# Nanobody substitutions against a Methanoculleus DUF86 protein

The binder covered a largely helical surface of the target, a DUF86 domain-containing protein from Methanoculleus. There, nonpolar methionine, leucine and valine side chains lay beside acidic and basic ones.

Target sequence: MKRDSVYLAHILEEMEFIEAYFSGRSFEEIVRDEVMKRSVLRSLEVIGEASKNLSPEVRARYPDIPWNGMARMRDRLIHGYFSVRWELVLDVVQNEVPAAKPKIQAVYSALLSEEGRDR

Starting nanobody (VHH): QVQLQESGGGLVQAGGSLKLSCTASGLAEGIVGMGWFRQIARKKREFVASIRVVLGLANYLDSVKGRFIISRDDAKNTLYLQMNSLKPEDTAVYYCAATRFRGAVMKESDVNYWGQGTQVTVSS

In silico complex, binder last:
């Protein structure tokens, strides 16, 4: 539970970065910029790794959140060693992340409340 | 080019369950969403459920929410619709759909690929 709020904070931090920096970008802007490509992939990776570390209890309590999809993002976005499916990356950053973020925010707030009572 | 093949339709009594499957074959590059639409006799196709292919965020028609569950199996390249607590009003031809369009909501006009449909009949 207390560790879960730390992982949720990491997920939210990366989702906020993605929204702030990539939500209005075109496909061409991202794929032509090595810094943008590396930063977006890094942010998605952090989200995936943090999701893997969430307790089964939190995941079971909030079944509307795509925990498995977040944890398995790399497998779904990358074919082979260097083959990134950029059209899917763009859909994630522009549609799926913004849709998931408020749900994650609500979970984070709930867990912080619980941790406050347990101190 | 993507080809979609539905299965799992049939006749079931009200209150029963069915699980629809849709196997995708061909070139699946650029598909960002999949879903189910249904056509009740002599009416326009209506949206039933959709799922985004990376995170798996799902959306549902209000009248099926809580009764129908959409899911995907990446390894089998198969889309599912678990239909529980079926009602006679759910009687329709169910179509698998796939889209390359990155809009937030899956509309019929955004669908790039359709299956041929599978009949679901719910008797009272």
């Amino acid at each position: 539970m207390k560790r879960d709020s730390v992982y949720l904070a990491h997920i939210l931090e990366e989702m906020e970065f993605i929204e702030a920096y990539f939500s209005g970008r075109s496909f061409e802007e991202i794929v032509r910029d090595e810094v943008m490509k590396r930063s977006v992939l890094r942010s998605l990776e952090v989200i995936g790794e943090a999701s893997k570390n969430l307790s089964p209890e939190v995941r079971a309590r909030y079944p509307d959140i795509p925990w498995n999809g977040m944890a398995r993002m790399r497998d779904r976005l990358i074919h082979g060693y260097f083959s990134v499916r950029w059209e899917l990356v763009l859909d994630v950053v522009q549609n799926e992340v913004p849709a998931a973020k408020p749900k994650i925010q609500a979970v984070y707030s709930a867990l912080l409340s619980e941790e406050g009572r347990d101190r | 080019q993507v080809q979609l093949q539905e299965s799992g339709g049939g006749l079931v009594q009200a209150g029963g369950s069915l699980k629809l499957s849709c196997t995708a074959s061909g070139l699946a590059e650029g598909i960002v969403g999949m879903g189910w639409f249904r056509q009740i006799a002599r009416k326009k196709r209506e949206f039933v459920a959709s799922i985004r292919v990376v995170l798996g965020l799902a959306n549902y028609l209000d009248s099926v929410k809580g009764r129908f569950i959409i899911s995907r199996d990446d390894a089998k390249n198969t889309l599912y619709l678990q239909m529980n607590s079926l009602k006679p009003e759910d009687t329709a031809v169910y179509y698998c759909a796939a889209t390359r369009f990155r809009g937030a909501v899956m509309k019929e006009s955004d669908v790039n690929y359709w299956g041929q449909g599978t009949q679901v009949t719910v008797s009272s």

The starting binder met this surface mostly through CDR2, with further contacts from CDR1, CDR3 and the framework. Numbering is sequential along each chain and follows no antibody scheme. All structures were modeled, so every effect on binding should be read as a prediction.

## V32I

V32I in CDR1 left predicted binding about the same. Like valine, the longer isoleucine rested against target Leu88 and Asp91, so its extra carbon found no new partner. The starting design remained the running best.

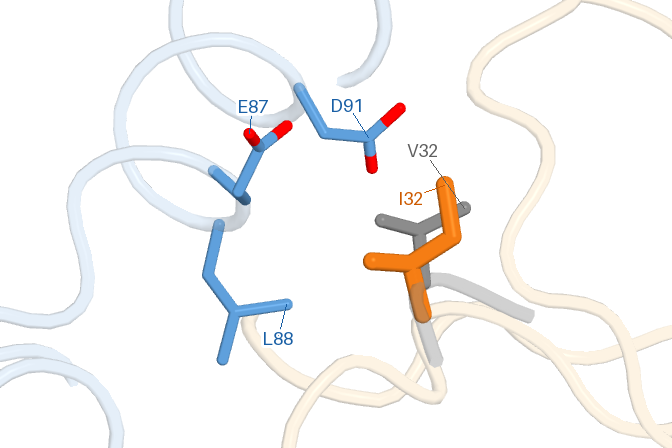
V32I, with the old side chain in gray, the new one in orange, and target Glu87, Leu88 and Asp91 in blue. Only one of the repeated predictions is pictured each time, with dashes for its possible hydrogen bonds; only those that persist from model to model count as bonds in the text.

## V53Y

The candidate carrying V53Y in CDR2 was level with the running best by the score and was not kept. Valine had packed against target Leu88, whereas the bulky tyrosine only grazed Leu88 and Arg76. Binder Val54 gained a backbone hydrogen bond to target Glu96, which may have offset the lost packing.

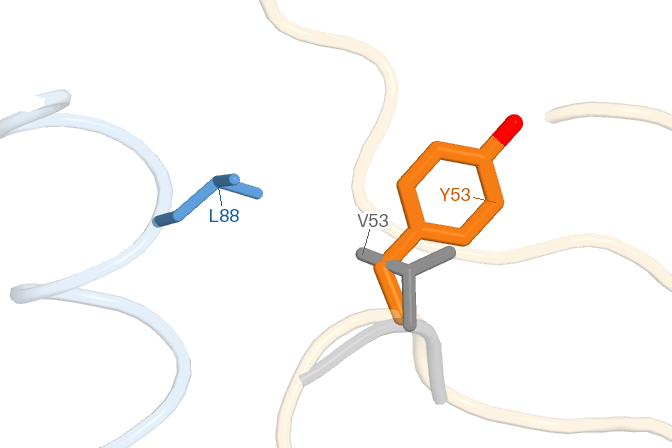
V53Y beside target Leu88.

## L55R and G56E

Together, the CDR2 substitutions L55R and G56E were predicted to impair binding severely and were dropped. Binder Leu55 had lain against target Pro66, Met70, Met73 and Glu96, and both original residues had made backbone hydrogen bonds to that glutamate.

The candidate could not be placed reliably on the target. Plausibly, arginine brought charge into a mostly nonpolar patch, or the new glutamate was repelled by target Glu96, but the effects were not separated.

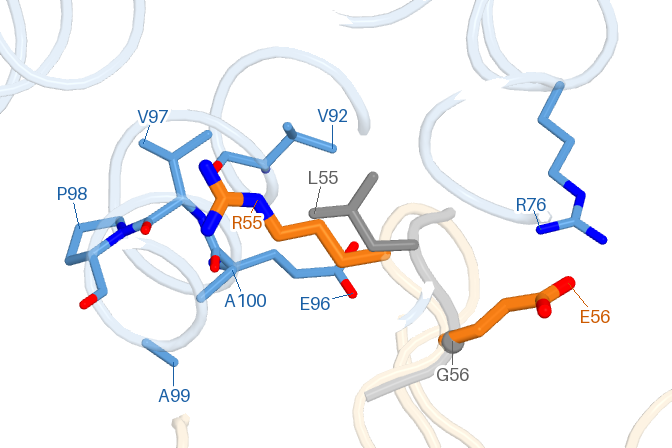
L55R and G56E laid onto the earlier design's pose, near target Arg76, Val92, Glu96 and Val97.

## L55M

L55M was predicted to improve binding, and this candidate became the running best. Methionine kept leucine's contacts with target Met70, Met73 and Glu96 but gave up Pro66, while binder Leu57 gained a backbone hydrogen bond to Glu96. A flexible, unbranched side chain may have let CDR2 settle more comfortably while keeping the patch nonpolar.

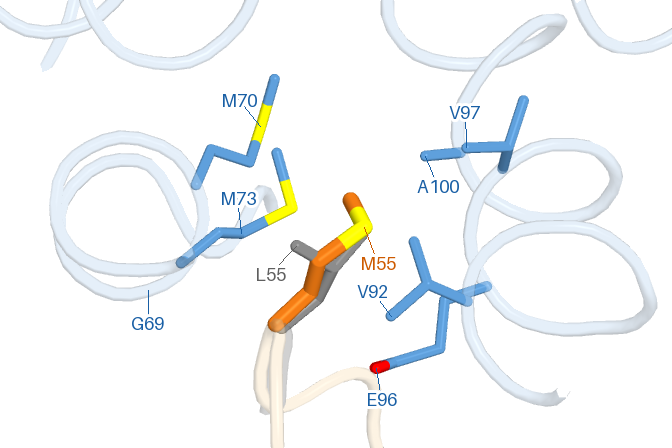
L55M among target residues including Met70, Met73, Glu96 and Val97.

## V53S and R102Y

Combining V53S in CDR2 with R102Y in CDR3 gave a candidate that was superior by the score, and both were carried forward. Binder Val53 had by now only brushed target Arg76 and Leu88, and serine similarly brushed Arg76 and Glu96. Binder Arg102 had packed against target Leu90 and Asp91, with a backbone hydrogen bond to Asn95, whereas tyrosine just skimmed the latter two.

Elsewhere, binder Val54 gained a backbone hydrogen bond to target Glu96 and binder Leu57 reached target Lys103, although binder Val32 lost its packing against target Leu88. Closer seating of CDR2 may explain the gain, but neither substitution could be credited alone.

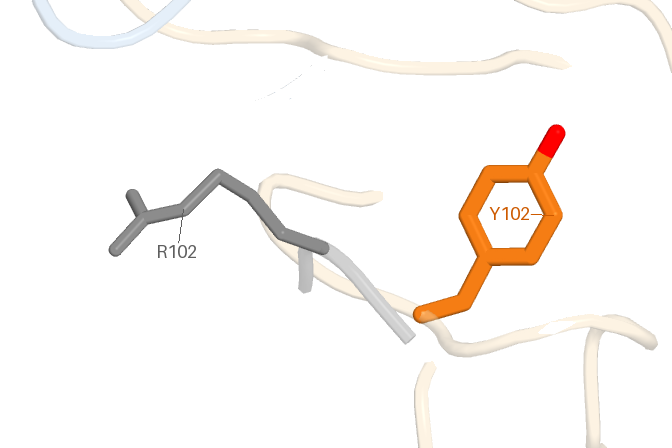
R102Y, with the old binder laid onto the new pose and no target residue near enough to draw.

## V54L and L57P

With V54L and L57P in CDR2, the candidate was expected to be a much weaker binder and was discarded. No dependable pose emerged. Binder Val54 had nestled among target Met73, Leu77, Leu88 and Val92, where leucine may have fitted poorly. Binder Leu57 had made a backbone hydrogen bond to target Glu96, and proline, which lacks an amide hydrogen and restricts the backbone, could have disrupted that arrangement.

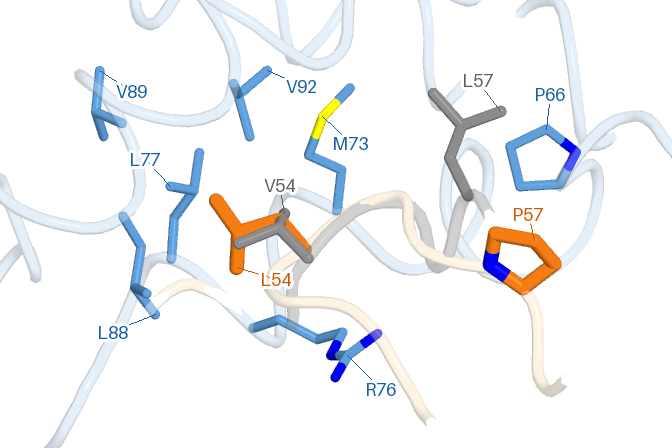
V54L and L57P with target residues including Pro66, Met73, Leu77, Leu88 and Val92.

## E29D

Predicted binding hardly moved with E29D in CDR1, so the running best stood. Glutamate had only grazed target Arg85 and Glu87, and the shorter aspartate made no consistent contact. There was apparently little to lose here.

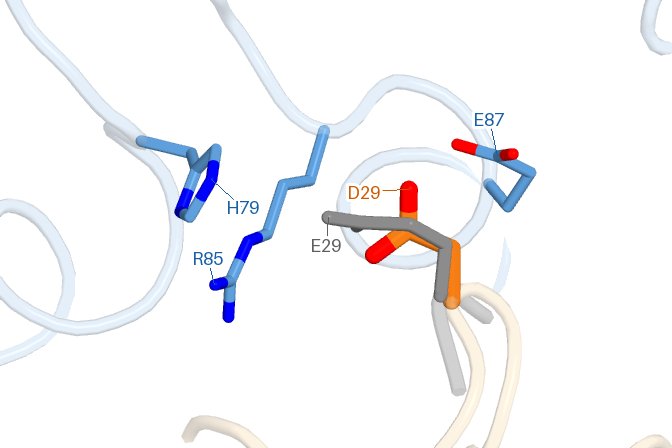
E29D near target His79, Arg85 and Glu87.

## L57F and G103N

L57F in CDR2 with G103N in CDR3 was inferior by the score and was not adopted. Phenylalanine kept most of leucine's contacts but traded packing against target Glu96 for Met70. Asparagine, like glycine, only skimmed target Asn95.

Binder Tyr102 gained packing against target Leu90 and Asp91 and a hydrogen bond to the Glu87 backbone. However, binder Arg52 lost its packing against target Asn95, and binder Val54 lost its backbone hydrogen bond to target Arg76. The CDR2 losses may have outweighed the CDR3 gains.

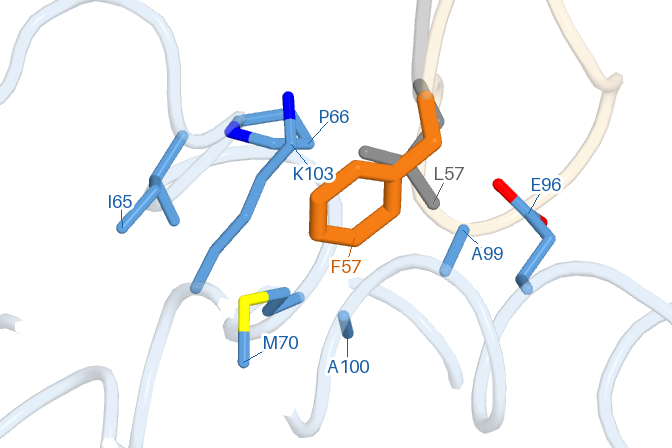
L57F with target residues including Pro66, Met70, Glu96 and Lys103.

## G30R and R52M

G30R in CDR1 and R52M in CDR2 were jointly predicted to impair binding greatly, and neither was kept. Binder Gly30 had lightly touched target Glu87, and arginine found no stable partner. Binder Met52 lay against target Asn95, Glu96 and Ala99 but, being uncharged, lost the salt bridge to Asp91.

Backbone hydrogen bonds also disappeared between binder Val54 and target Arg76, and from binder Gly56 and Leu57 to target Glu96. New hydrogen bonds from binder Glu29 and Ser53 apparently did not compensate. The missing charge was a likely cause, though it was not tested alone.

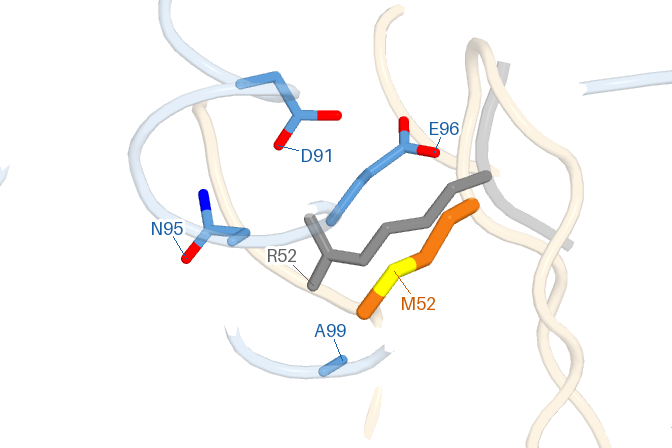
R52M beside target Asp91, Asn95, Glu96 and Ala99.

## R52K

The R52K candidate was expected to bind about as well as the running best, which kept its arginine. Lysine preserved the salt bridge to target Asp91 and the packing against Glu96, losing only Asn95. This suggested that positive charge mattered more here than arginine's particular shape.

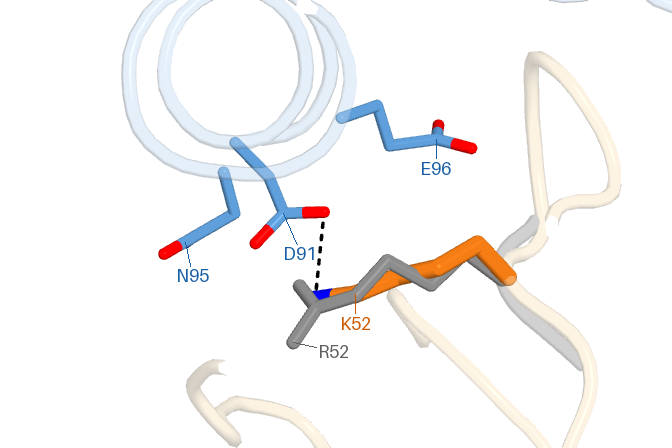
R52K with target Asp91, Asn95 and Glu96.

## E29D and L57W

Pairing E29D with L57W made no clear difference by the score, and the running best stayed. This time binder Asp29 formed a salt bridge with target Arg85. Tryptophan reached target Ile65, lost Ala99 and kept the backbone hydrogen bond to Glu96. A large ring thus seemed to fit, although the two substitutions could have offset each other.

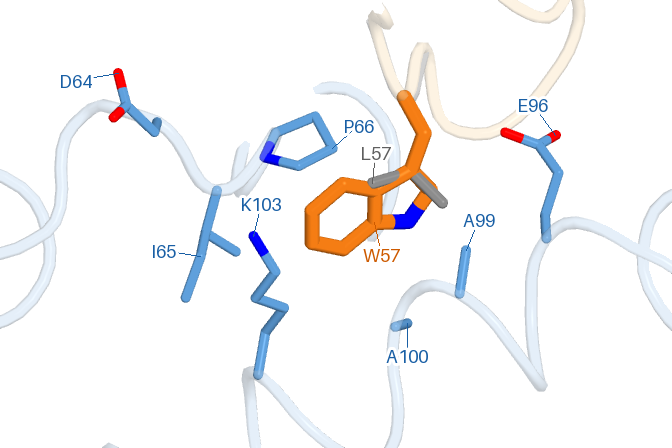
L57W with target residues including Ile65, Pro66, Glu96 and Lys103.

## A104P

A104P in CDR3 was predicted to be neutral for binding and was left out. Neither alanine nor proline made lasting contact with the target, which probably explained the tolerance.

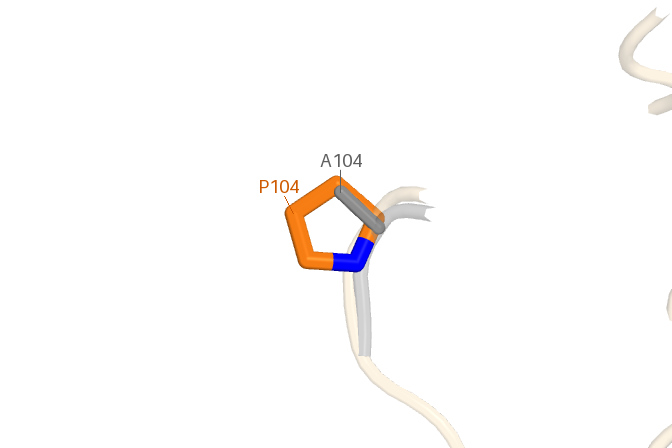
A104P, with no target residue close enough to be shown.

## M55L and Y102R

Restoring two starting residues through M55L and Y102R gave a candidate far inferior by the score, so the running best was retained. Leucine regained target Pro66, and arginine recovered its packing against target Leu90 and Asp91 and its backbone hydrogen bond to Asn95. These added contacts did not explain the drop. The earlier L55M result suggested that losing methionine contributed, but the share of Y102R was unknown.

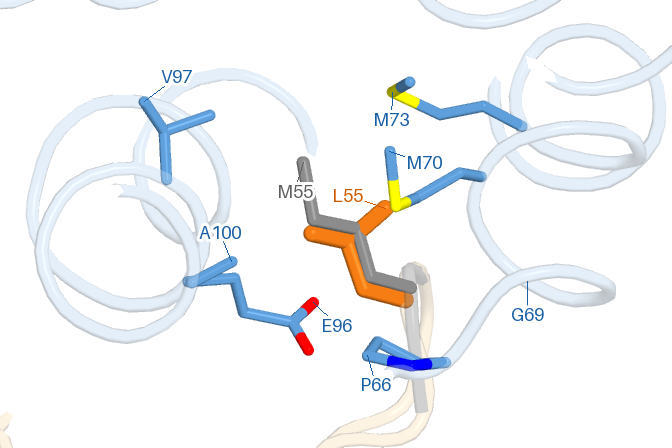
M55L among target residues including Pro66, Met70, Met73 and Glu96.

## L57M

With L57M in CDR2, the candidate was expected to be a stronger binder and became the running best. Like leucine, methionine lay against target Pro66, Glu96, Ala99, Ala100 and Lys103 and made a backbone hydrogen bond to Glu96. The unchanged partners offered no explanation, though the flexible chain may have followed the surface more closely.

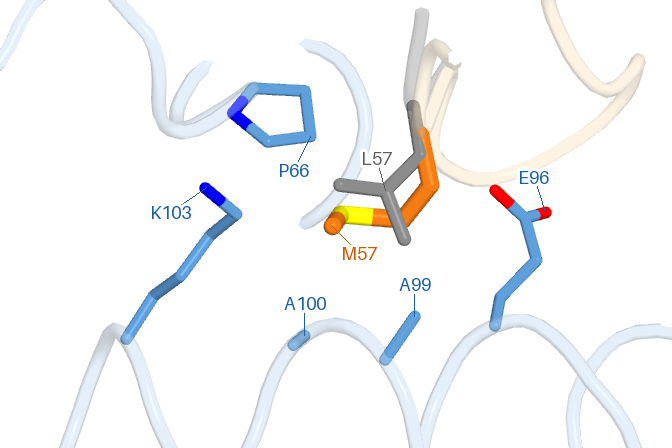
L57M with target Pro66, Glu96, Ala99, Ala100 and Lys103.

## V54I

V54I in CDR2 left predicted binding essentially unchanged and was not carried forward. Isoleucine kept valine's nonpolar partners and backbone hydrogen bonds and added packing against target Arg76, while binder Met55 reached target Val97. The site seemed to accept a slightly larger beta-branched residue without rewarding it.

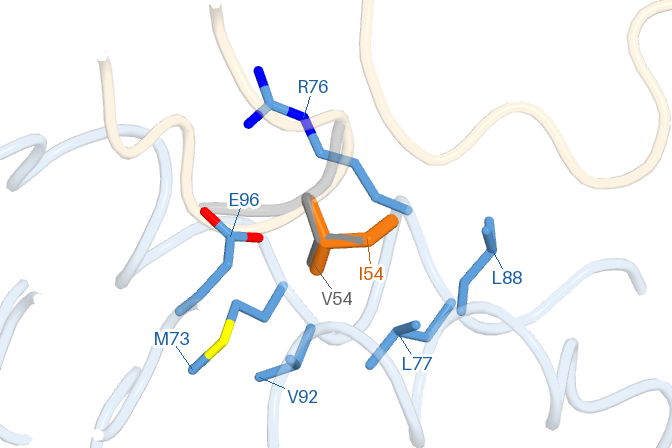
V54I among target Met73, Arg76, Leu77, Leu88, Val92 and Glu96.

## V53S, L55M, L57M and R102Y together

The overall best design carried these four substitutions. It was far superior to the start by the score, and its interface was modeled with confidence.

Final sequence: QVQLQESGGGLVQAGGSLKLSCTASGLAEGIVGMGWFRQIARKKREFVASIRSVMGMANYLDSVKGRFIISRDDAKNTLYLQMNSLKPEDTAVYYCAATRFYGAVMKESDVNYWGQGTQVTVSS

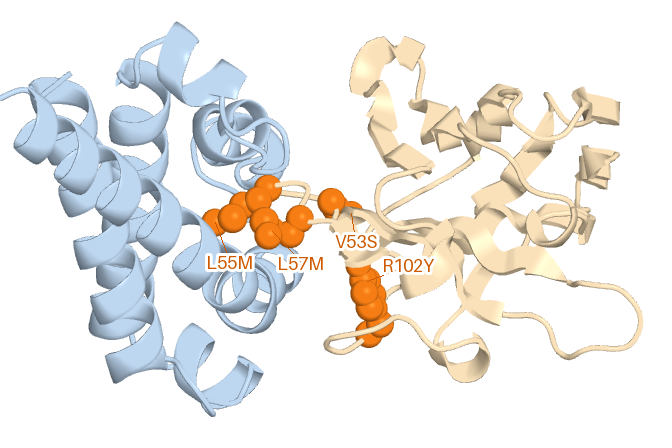
The final complex, with the target in pale blue, the binder in pale orange and the side chains that differ from the start as orange spheres.

## What this target wanted from a binder

The predictions favored an interface carried by CDR2. Binder position 52 suited a positive charge, arginine or lysine, facing target Asp91. Position 54 suited valine or isoleucine against target Met73, Leu77, Leu88 and Val92. Methionine was preferred at binder position 55, against target Met70 and Met73, and at 57, against target Pro66, Ala99, Ala100 and Lys103. Binder residues 54 to 57 all made backbone hydrogen bonds to target Glu96.

Around this core, binder Val32 rested on target Leu88 and Asp91 in the final model, and framework Asp74 formed a salt bridge with target Arg76. Binder Ser53 and Tyr102 were favored as a pair despite little direct contact, while single substitutions at 29, 32 and 104 changed little.

The predictions argued against charging binder positions 55 and 56, combining Leu54 with Pro57, pairing Phe57 with Asn103, or removing the charge at 52, although each warning came from paired substitutions. Extra contacts alone were a poor guide to predicted binding.